The target is a DUF1492 domain-containing protein from Eubacteriales.

Target sequence: MDIKEYLNQIQRYEKVINNKLEEIEHLKLLATSISASAYGIERVQTSGSQDKIGDTIAKLVDAQRELADNVVELMDKKQKLIDVIESVKNPQYYDFLYKRYIEGKKLTVIADEMEYSEEYIKQFHGRAVNYVKEMLNFKS

Starting binder, a nanobody numbered sequentially along its chain: DVQLVESGGGLVQPGGSLRLSCAASESISGIPIMAWYRQGPGEQRELVAVIVRDSITLYADSVKGRFTISRDNAKNMVYLLMSNLRPEDTAVYYCNRGGGNPWGQGTQVTVSS

This is the structural model for those sequences.
């Protein structure tokens, strides 16, 4: 596993979760629209309308289950990454890595908070990542 | 930078109920995941319940059907309603945004047999 992939896994999983949340909201809206249409044809329901409602609800249930699995996995990966960062003895590396990979802040924001220049934060970033790579014995 | 303050713990008999509260120092409406953890004496902190946005909830098997997590984004609150409490639920309970510093002081729940 590449060190960059390892350190960015929280941000990657958060994107997956956000996309799944958007899918769930879309499916909820669709289910409401199908139900309203079926209600507007209230005197005779066709099997087609019930099949569409059932299919949409099944997709919604599946999407919610997938979200639950993704959230559990994210929380586990986040805790494991935090444990790694907590083992960093250099206080400046610790602070930077936490801000960057747990809090998801951009380098310019971190530079302002740590009172570093943009040029220095880029060099600092490389050193902090290399420190973790060596600490964990990652293959390059 | 969101600070979380837990409250509502106490001493309760088996079968009793408690409602834990978690007050956030900042808006939580943009935070998709909020969770409750607990830590018993000499144990590691364990996940108890998770809420994703306003509606999707997950529970540890040991508390399913007895505990209910909810959130009120307007009040910046997260709640844990605990019902049918058992002695093994005795722990310090913590609210968090998915495991990470800072952790609050927590709130002690003691279920005395």

No binding measurements enter this account; every structure and every effect is a prediction.

## Mutant 1: p.Gly99Leu

As a result of p.Gly99Leu, in the binder's CDR3 loop, predicted affinity decreases. The mutation replaces a flexible residue that has no side chain with a bulky hydrophobic one. Neither the starting binder nor the mutant can be placed reliably on the target, so contacts cannot explain the decline. The starting binder remains the parent sequence.

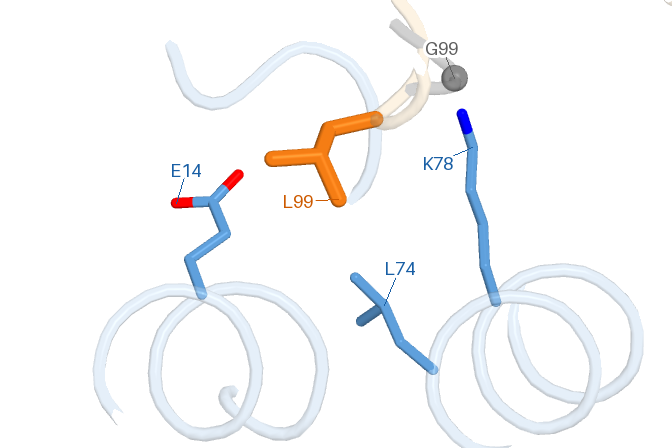
Binder mutation p.Gly99Leu near target Glu14, Leu74 and Lys78, with the old binder overlaid on the new pose (old side chain gray, new one orange, target residues blue). Dashes in these pictures mark polar contacts in a single prediction; the text counts only contacts that most of the models share.

## Mutant 2: p.Ile56Gln

In the binder's CDR2 loop, p.Ile56Gln is expected to leave affinity for the target about where it was. A polar amide replaces a branched hydrocarbon, but the binding mode stays uncertain, and the mutation is not kept.

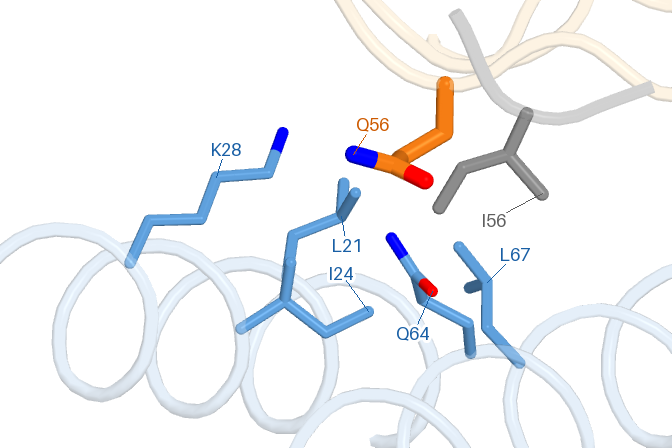
Binder mutation p.Ile56Gln with target Leu21, Ile24, Lys28, Gln64 and Leu67.

## Mutant 3: p.Gly98Ile

If the binder is given p.Gly98Ile in CDR3, it will likely bind the target less well. A β-branched residue restricts a backbone that glycine leaves free, although no dependable model shows whether that is the cause. Glycine is retained.

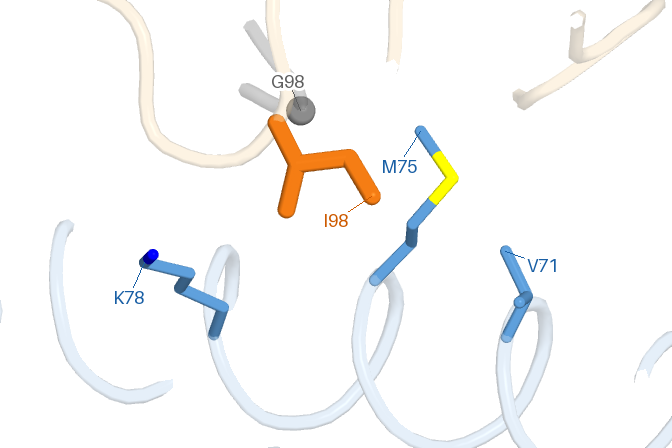
Binder mutation p.Gly98Ile beside target Val71, Met75 and Lys78.

## Mutant 4: p.Asn101His

Against the parent sequence, the p.Asn101His mutant roughly ties on predicted affinity. Exchanging an amide for an imidazole preserves hydrogen-bonding capacity at this CDR3 position. The binder still has no well-defined placement, and the parent sequence stands.

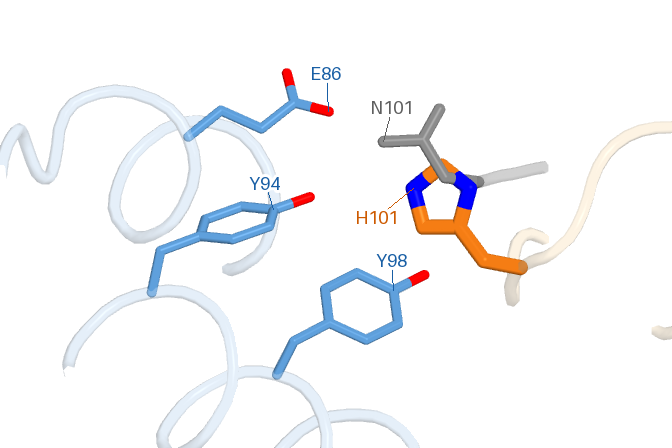
Binder mutation p.Asn101His with target Glu86, Tyr94 and Tyr98.

## Mutant 5: p.Asn101Phe

For p.Asn101Phe, the computed consequence is that binding holds about level. A large nonpolar ring at the same CDR3 position does no more than histidine to settle the binder on the target, and it is not adopted.

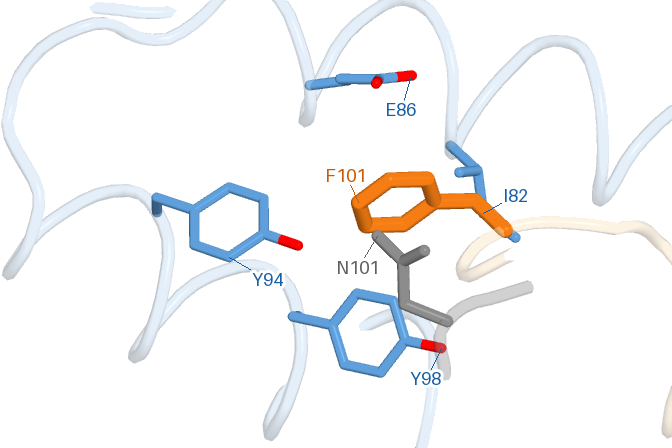
Binder mutation p.Asn101Phe with target Ile82, Glu86, Tyr94 and Tyr98.

## Mutant 6: p.Val50Lys

With p.Val50Lys, the binder likely ranks below the parent sequence. A long, charged side chain may be hard to accommodate in place of this compact CDR2 valine, but neither complex is modelled firmly enough to say. Valine stays.

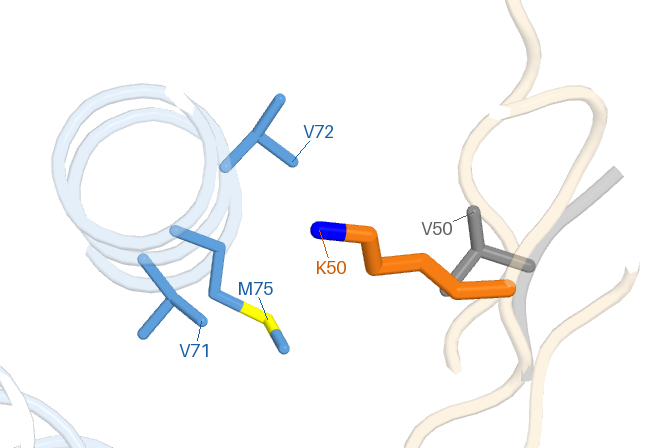
Binder mutation p.Val50Lys near target Val71, Val72 and Met75.

## Mutant 7: p.Leu58Ile

As a result of p.Leu58Ile in CDR2, predicted affinity increases. The binder now takes up a well-defined position, in which its Ile58 rests against Ala68, Val71 and Val72, a hydrophobic patch on a target helix.

Leucine and isoleucine are isomers, so the difference presumably lies in shape: branching closer to the backbone may fit these short target side chains better. This mutant becomes the parent sequence.

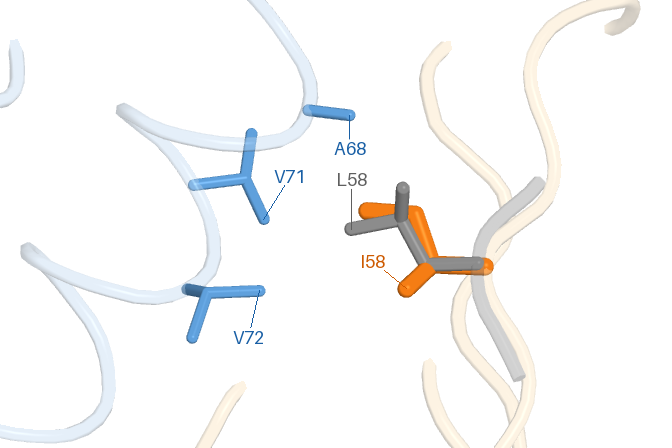
Binder mutation p.Leu58Ile with target Ala68, Val71 and Val72.

## Mutant 8: p.Gly98Pro

In the binder's CDR3, p.Gly98Pro is expected to lower affinity sharply. The parent's Gly98 only grazes target Met75 and Lys78, yet with proline the complex loses its defined arrangement. Since isoleucine is also unfavorable here, glycine probably matters for its small size or for the backbone angles it permits. The mutation is discarded.

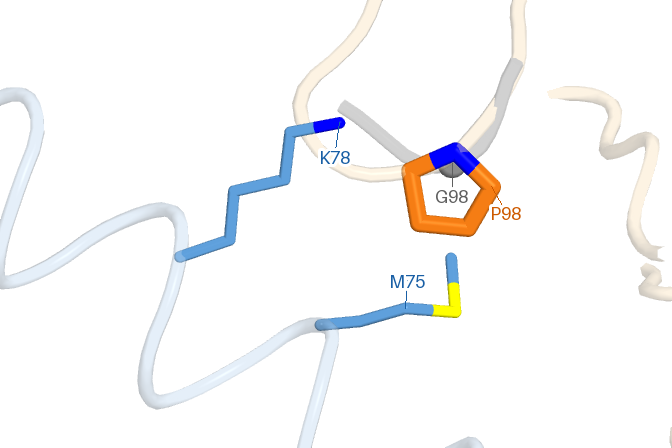
The p.Gly98Pro mutant overlaid on the parent's pose, with target Met75 and Lys78.

## Mutant 9: p.Ala35Val/p.Gly99Gln

Given p.Ala35Val/p.Gly99Gln, the binder will likely bind the target better. In CDR1, Val35 brushes target Met75 just as alanine does. In CDR3, the faint contact of Gly99 with target Lys78 gives way to a backbone hydrogen bond between Gln99 and target Tyr98. Meanwhile, binder Tyr37 and Val50 lose their packing against target Met75.

The new hydrogen bond may help anchor CDR3, but neither mutation is tested alone, so the gain belongs to the pair. Both enter the parent sequence.

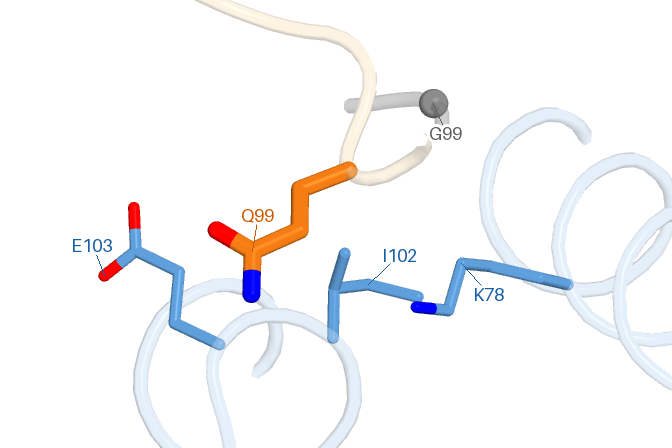
Binder mutation p.Gly99Gln with target Lys78, Ile102 and Glu103, the old binder overlaid on the new pose.

## Mutant 10: p.Gly100Ile

Against the parent sequence, the p.Gly100Ile mutant loses heavily on predicted affinity. Gly100 in CDR3 makes light contact with target Ile82 and Tyr98. Such neighbors might seem to invite a hydrophobic side chain, but isoleucine leaves the binder with no reliable placement, which suggests that the loop cannot take the bulk in its present conformation. Glycine is kept.

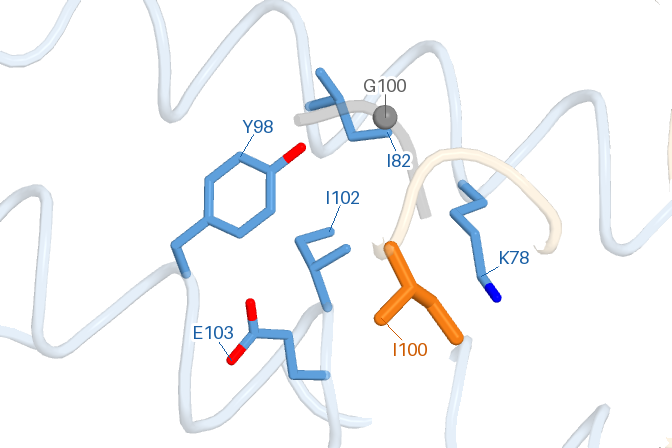
The p.Gly100Ile mutant overlaid on the parent's pose, with target Lys78, Ile82, Tyr98, Ile102 and Glu103.

## Mutant 11: p.Ile56Thr

The modelled consequence of p.Ile56Thr is that binding holds. Ile56 in CDR2 lies against target Gln64 and Leu67, whereas the smaller threonine only skims those residues and Ala68. Binder Asp54 gains packing against target Leu21, which may offset the looser fit. The parent sequence is unchanged.

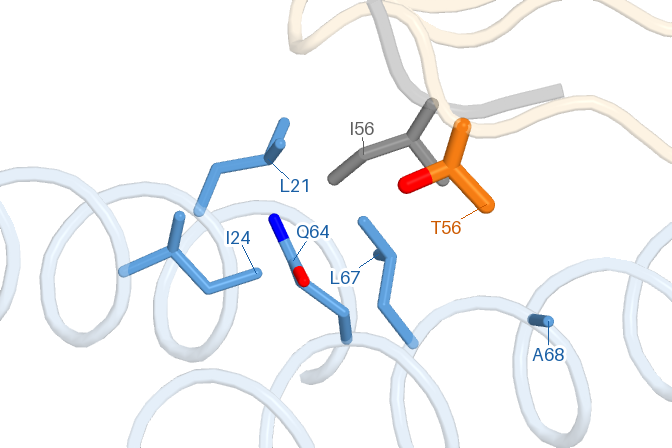
Binder mutation p.Ile56Thr with target Leu21, Ile24, Gln64, Leu67 and Ala68.

## Mutant 12: p.Ile58Met/p.Gln99Met

With p.Ile58Met/p.Gln99Met, the binder likely ranks far below the parent sequence. In the parent, Ile58 in CDR2 sits against target Ala68 and Val71, and Gln99 in CDR3 has its backbone hydrogen bond to target Tyr98. With flexible methionines at both sites, no convincing binding mode remains. Either mutation could be responsible, and neither is kept.

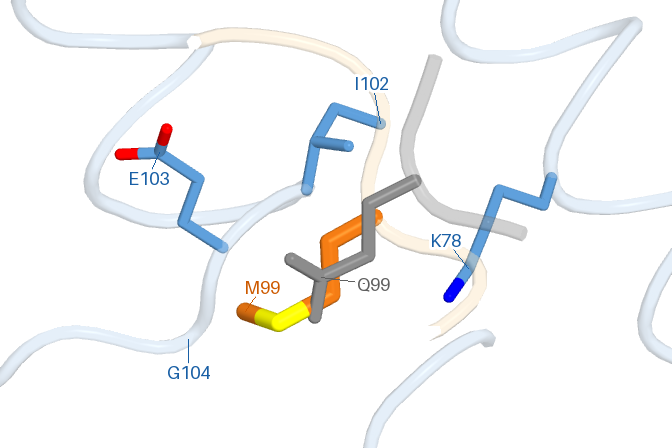
Binder mutation p.Gln99Met with target Lys78, Ile102, Glu103 and Gly104.

## Mutant 13: p.Gly98Ile

As a result of p.Gly98Ile, this time in the current parent sequence, predicted affinity falls steeply. The slight contacts of Gly98 with target Met75 and Lys78 are replaced by isoleucine packing against target Ile17, Val71 and Leu74, and the binder shifts.

Binder Pro32 now meets target Leu21, binder Arg53 forms a salt bridge with target Glu25, and binder Gln99 lies against target Glu14. In exchange, binder Leu47 loses its packing with target Met75, as does binder Val52 with target Leu21 and Val71. The new contacts apparently cannot make up for displacing the original arrangement, and the mutation is dropped.

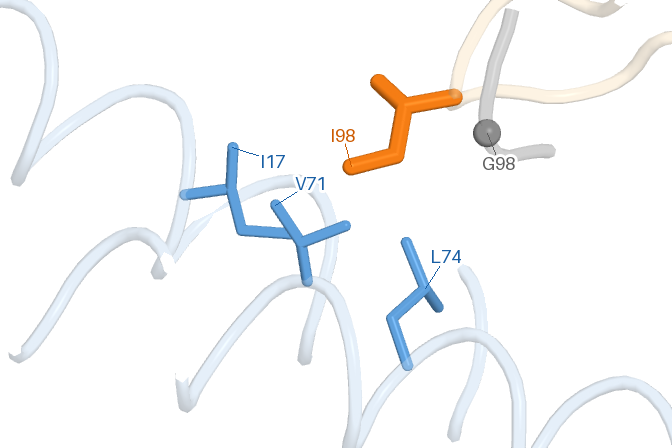
Binder mutation p.Gly98Ile with target Ile17, Val71 and Leu74, the old binder overlaid on the new pose.

## Mutant 14: p.Arg53Thr/p.Asn101Gly

In the binder, p.Arg53Thr/p.Asn101Gly is expected to lower affinity greatly. The parent's Arg53 in CDR2 leans on target Leu21. Its Asn101 in CDR3 hydrogen-bonds to target Glu86 and Tyr94 and has a backbone hydrogen bond to target Tyr98.

Shortening both residues leaves the binder's position uncertain. Support is plausibly removed from both loops, though the two effects cannot be separated. The parent sequence stands.

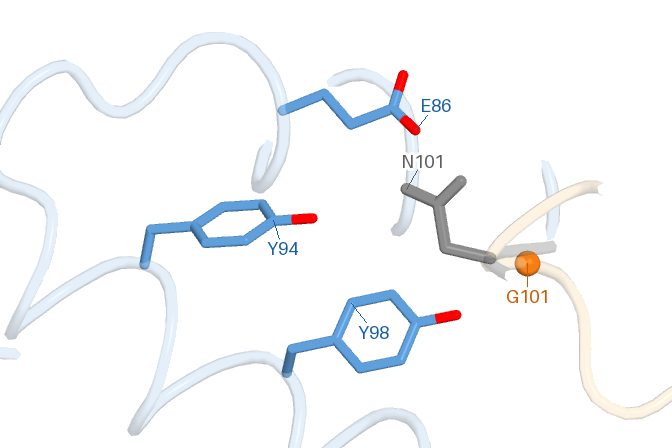
Binder mutation p.Asn101Gly with target Glu86, Tyr94 and Tyr98.

## Mutant 15: p.Ile58Val/p.Gly100Phe

If the binder is given p.Ile58Val/p.Gly100Phe, it will likely bind far worse. In CDR2, Val58 contacts target Ala68 and Val72, where isoleucine covers Ala68 and Val71. In CDR3, Phe100 presses against target Lys78, Ile82 and Ile102, where glycine merely grazes Ile82 and Tyr98.

The binder moves: its Val35 closes on target Met75, and the backbone hydrogen bond of its Gln99 switches from target Tyr98 to Lys78. Packing is lost between binder Val52 and target Val71, and between binder Ile56 and target Leu67. The ring may lever CDR2 out of place, but the shorter residue at position 58 could also contribute. Neither mutation is retained.

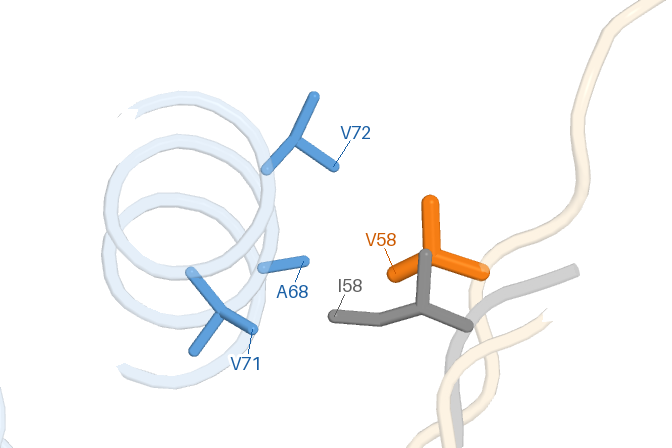
Binder mutation p.Ile58Val with target Ala68, Val71 and Val72.

## Mutant 16: p.Asn101Arg

Against the parent sequence, the p.Asn101Arg mutant wins by a wide margin on predicted affinity. This CDR3 residue trades hydrogen bonds to target Glu86 and Tyr94 for salt bridges to target Asp95 and Glu103. It keeps the backbone hydrogen bond to target Tyr98 and now also lies against that residue.

Arginine's reach and charge probably suit an aromatic residue flanked by carboxylates. Histidine and phenylalanine lack that combination, though their neutral results come from an earlier parent. Elsewhere, binder Ile56 gains packing with target Ala68, binder Leu47 loses it with target Met75, and binder Asp1 comes near the like-charged target Glu113. The mutant becomes the parent sequence.

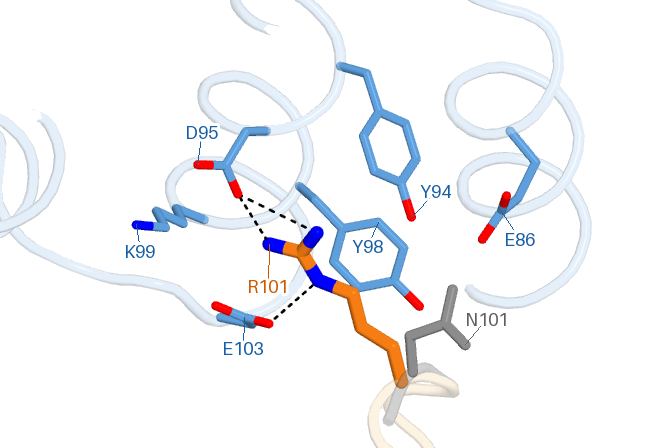
Binder mutation p.Asn101Arg with target Glu86, Tyr94, Asp95, Tyr98, Lys99 and Glu103.

## Mutant 17: p.Arg53Leu/p.Gly100Asp

For p.Arg53Leu/p.Gly100Asp, the predicted consequence is weaker binding. Leu53 in CDR2 preserves arginine's packing against target Leu21. Asp100 in CDR3 brushes only target Tyr98, whereas glycine also reaches Ile82.

Binder Leu47 regains target Met75, and binder Gln99 adds a hydrogen bond to target Lys78. However, binder Ile56 loses its packing with target Gln64 and Ala68, and binder Arg101 loses its backbone hydrogen bond to target Tyr98. The result fits a preference for glycine at binder position 100, without isolating it. Both mutations are set aside.

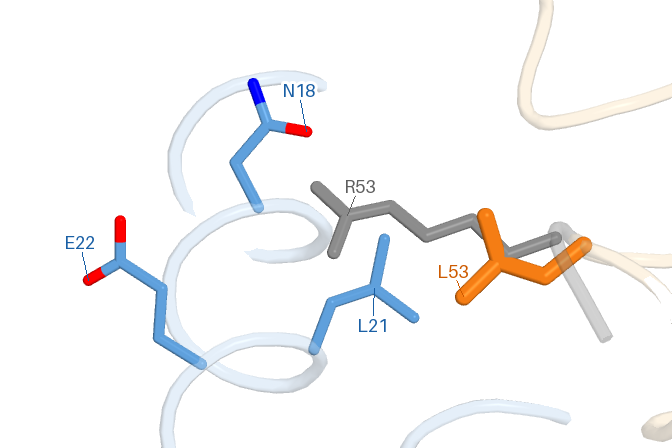
Binder mutation p.Arg53Leu with target Asn18, Leu21 and Glu22.

## What the target asks of a binder

The best design is mutant 16, which carries p.Ala35Val/p.Leu58Ile/p.Gly99Gln/p.Asn101Arg. It is predicted to bind far better than the starting nanobody, through a confidently modelled interface.

Final sequence: DVQLVESGGGLVQPGGSLRLSCAASESISGIPIMVWYRQGPGEQRELVAVIVRDSITIYADSVKGRFTISRDNAKNMVYLLMSNLRPEDTAVYYCNRGQGRPWGQGTQVTVSS

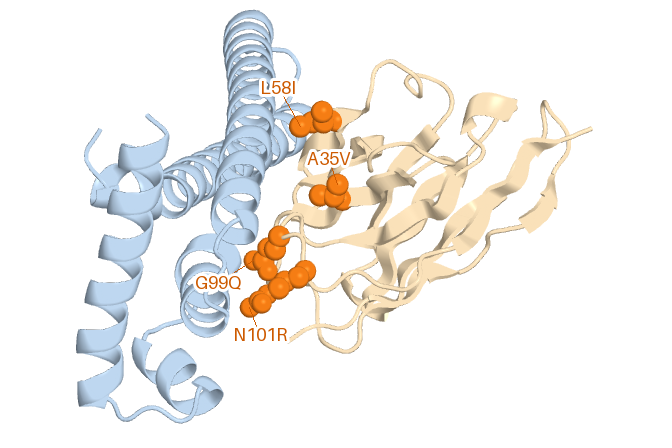
The final complex, with the target pale blue, the binder pale orange and side chains that differ from the start as orange spheres.

The predictions favor a CDR2 that lays branched hydrophobic side chains on the target's helices. Binder Ile58 covers target Ala68, Val71 and Val72, and does better than its isomer leucine. Binder Val52 spans target Leu21 and Val71, with binder Arg53 also resting on Leu21. Binder Ile56 meets target Gln64, Leu67 and Ala68, but its position tolerates polar replacements.

In CDR3, they favor a long, positively charged side chain at position 101, where arginine engages target Asp95, Tyr98 and Glu103. Binder Gln99, introduced together with Val35, adds a backbone hydrogen bond to target Tyr98 and packing against target Ile102. In the framework, Asp1 pairs with target Lys105, though it also lies near target Glu113.

The predictions disfavor replacing binder Gly98 or Gly100 and, on thinner evidence, lysine at position 50 or leucine at position 99. Above all, they argue against bulk that gains local contacts while shifting CDR2 on its hydrophobic patch.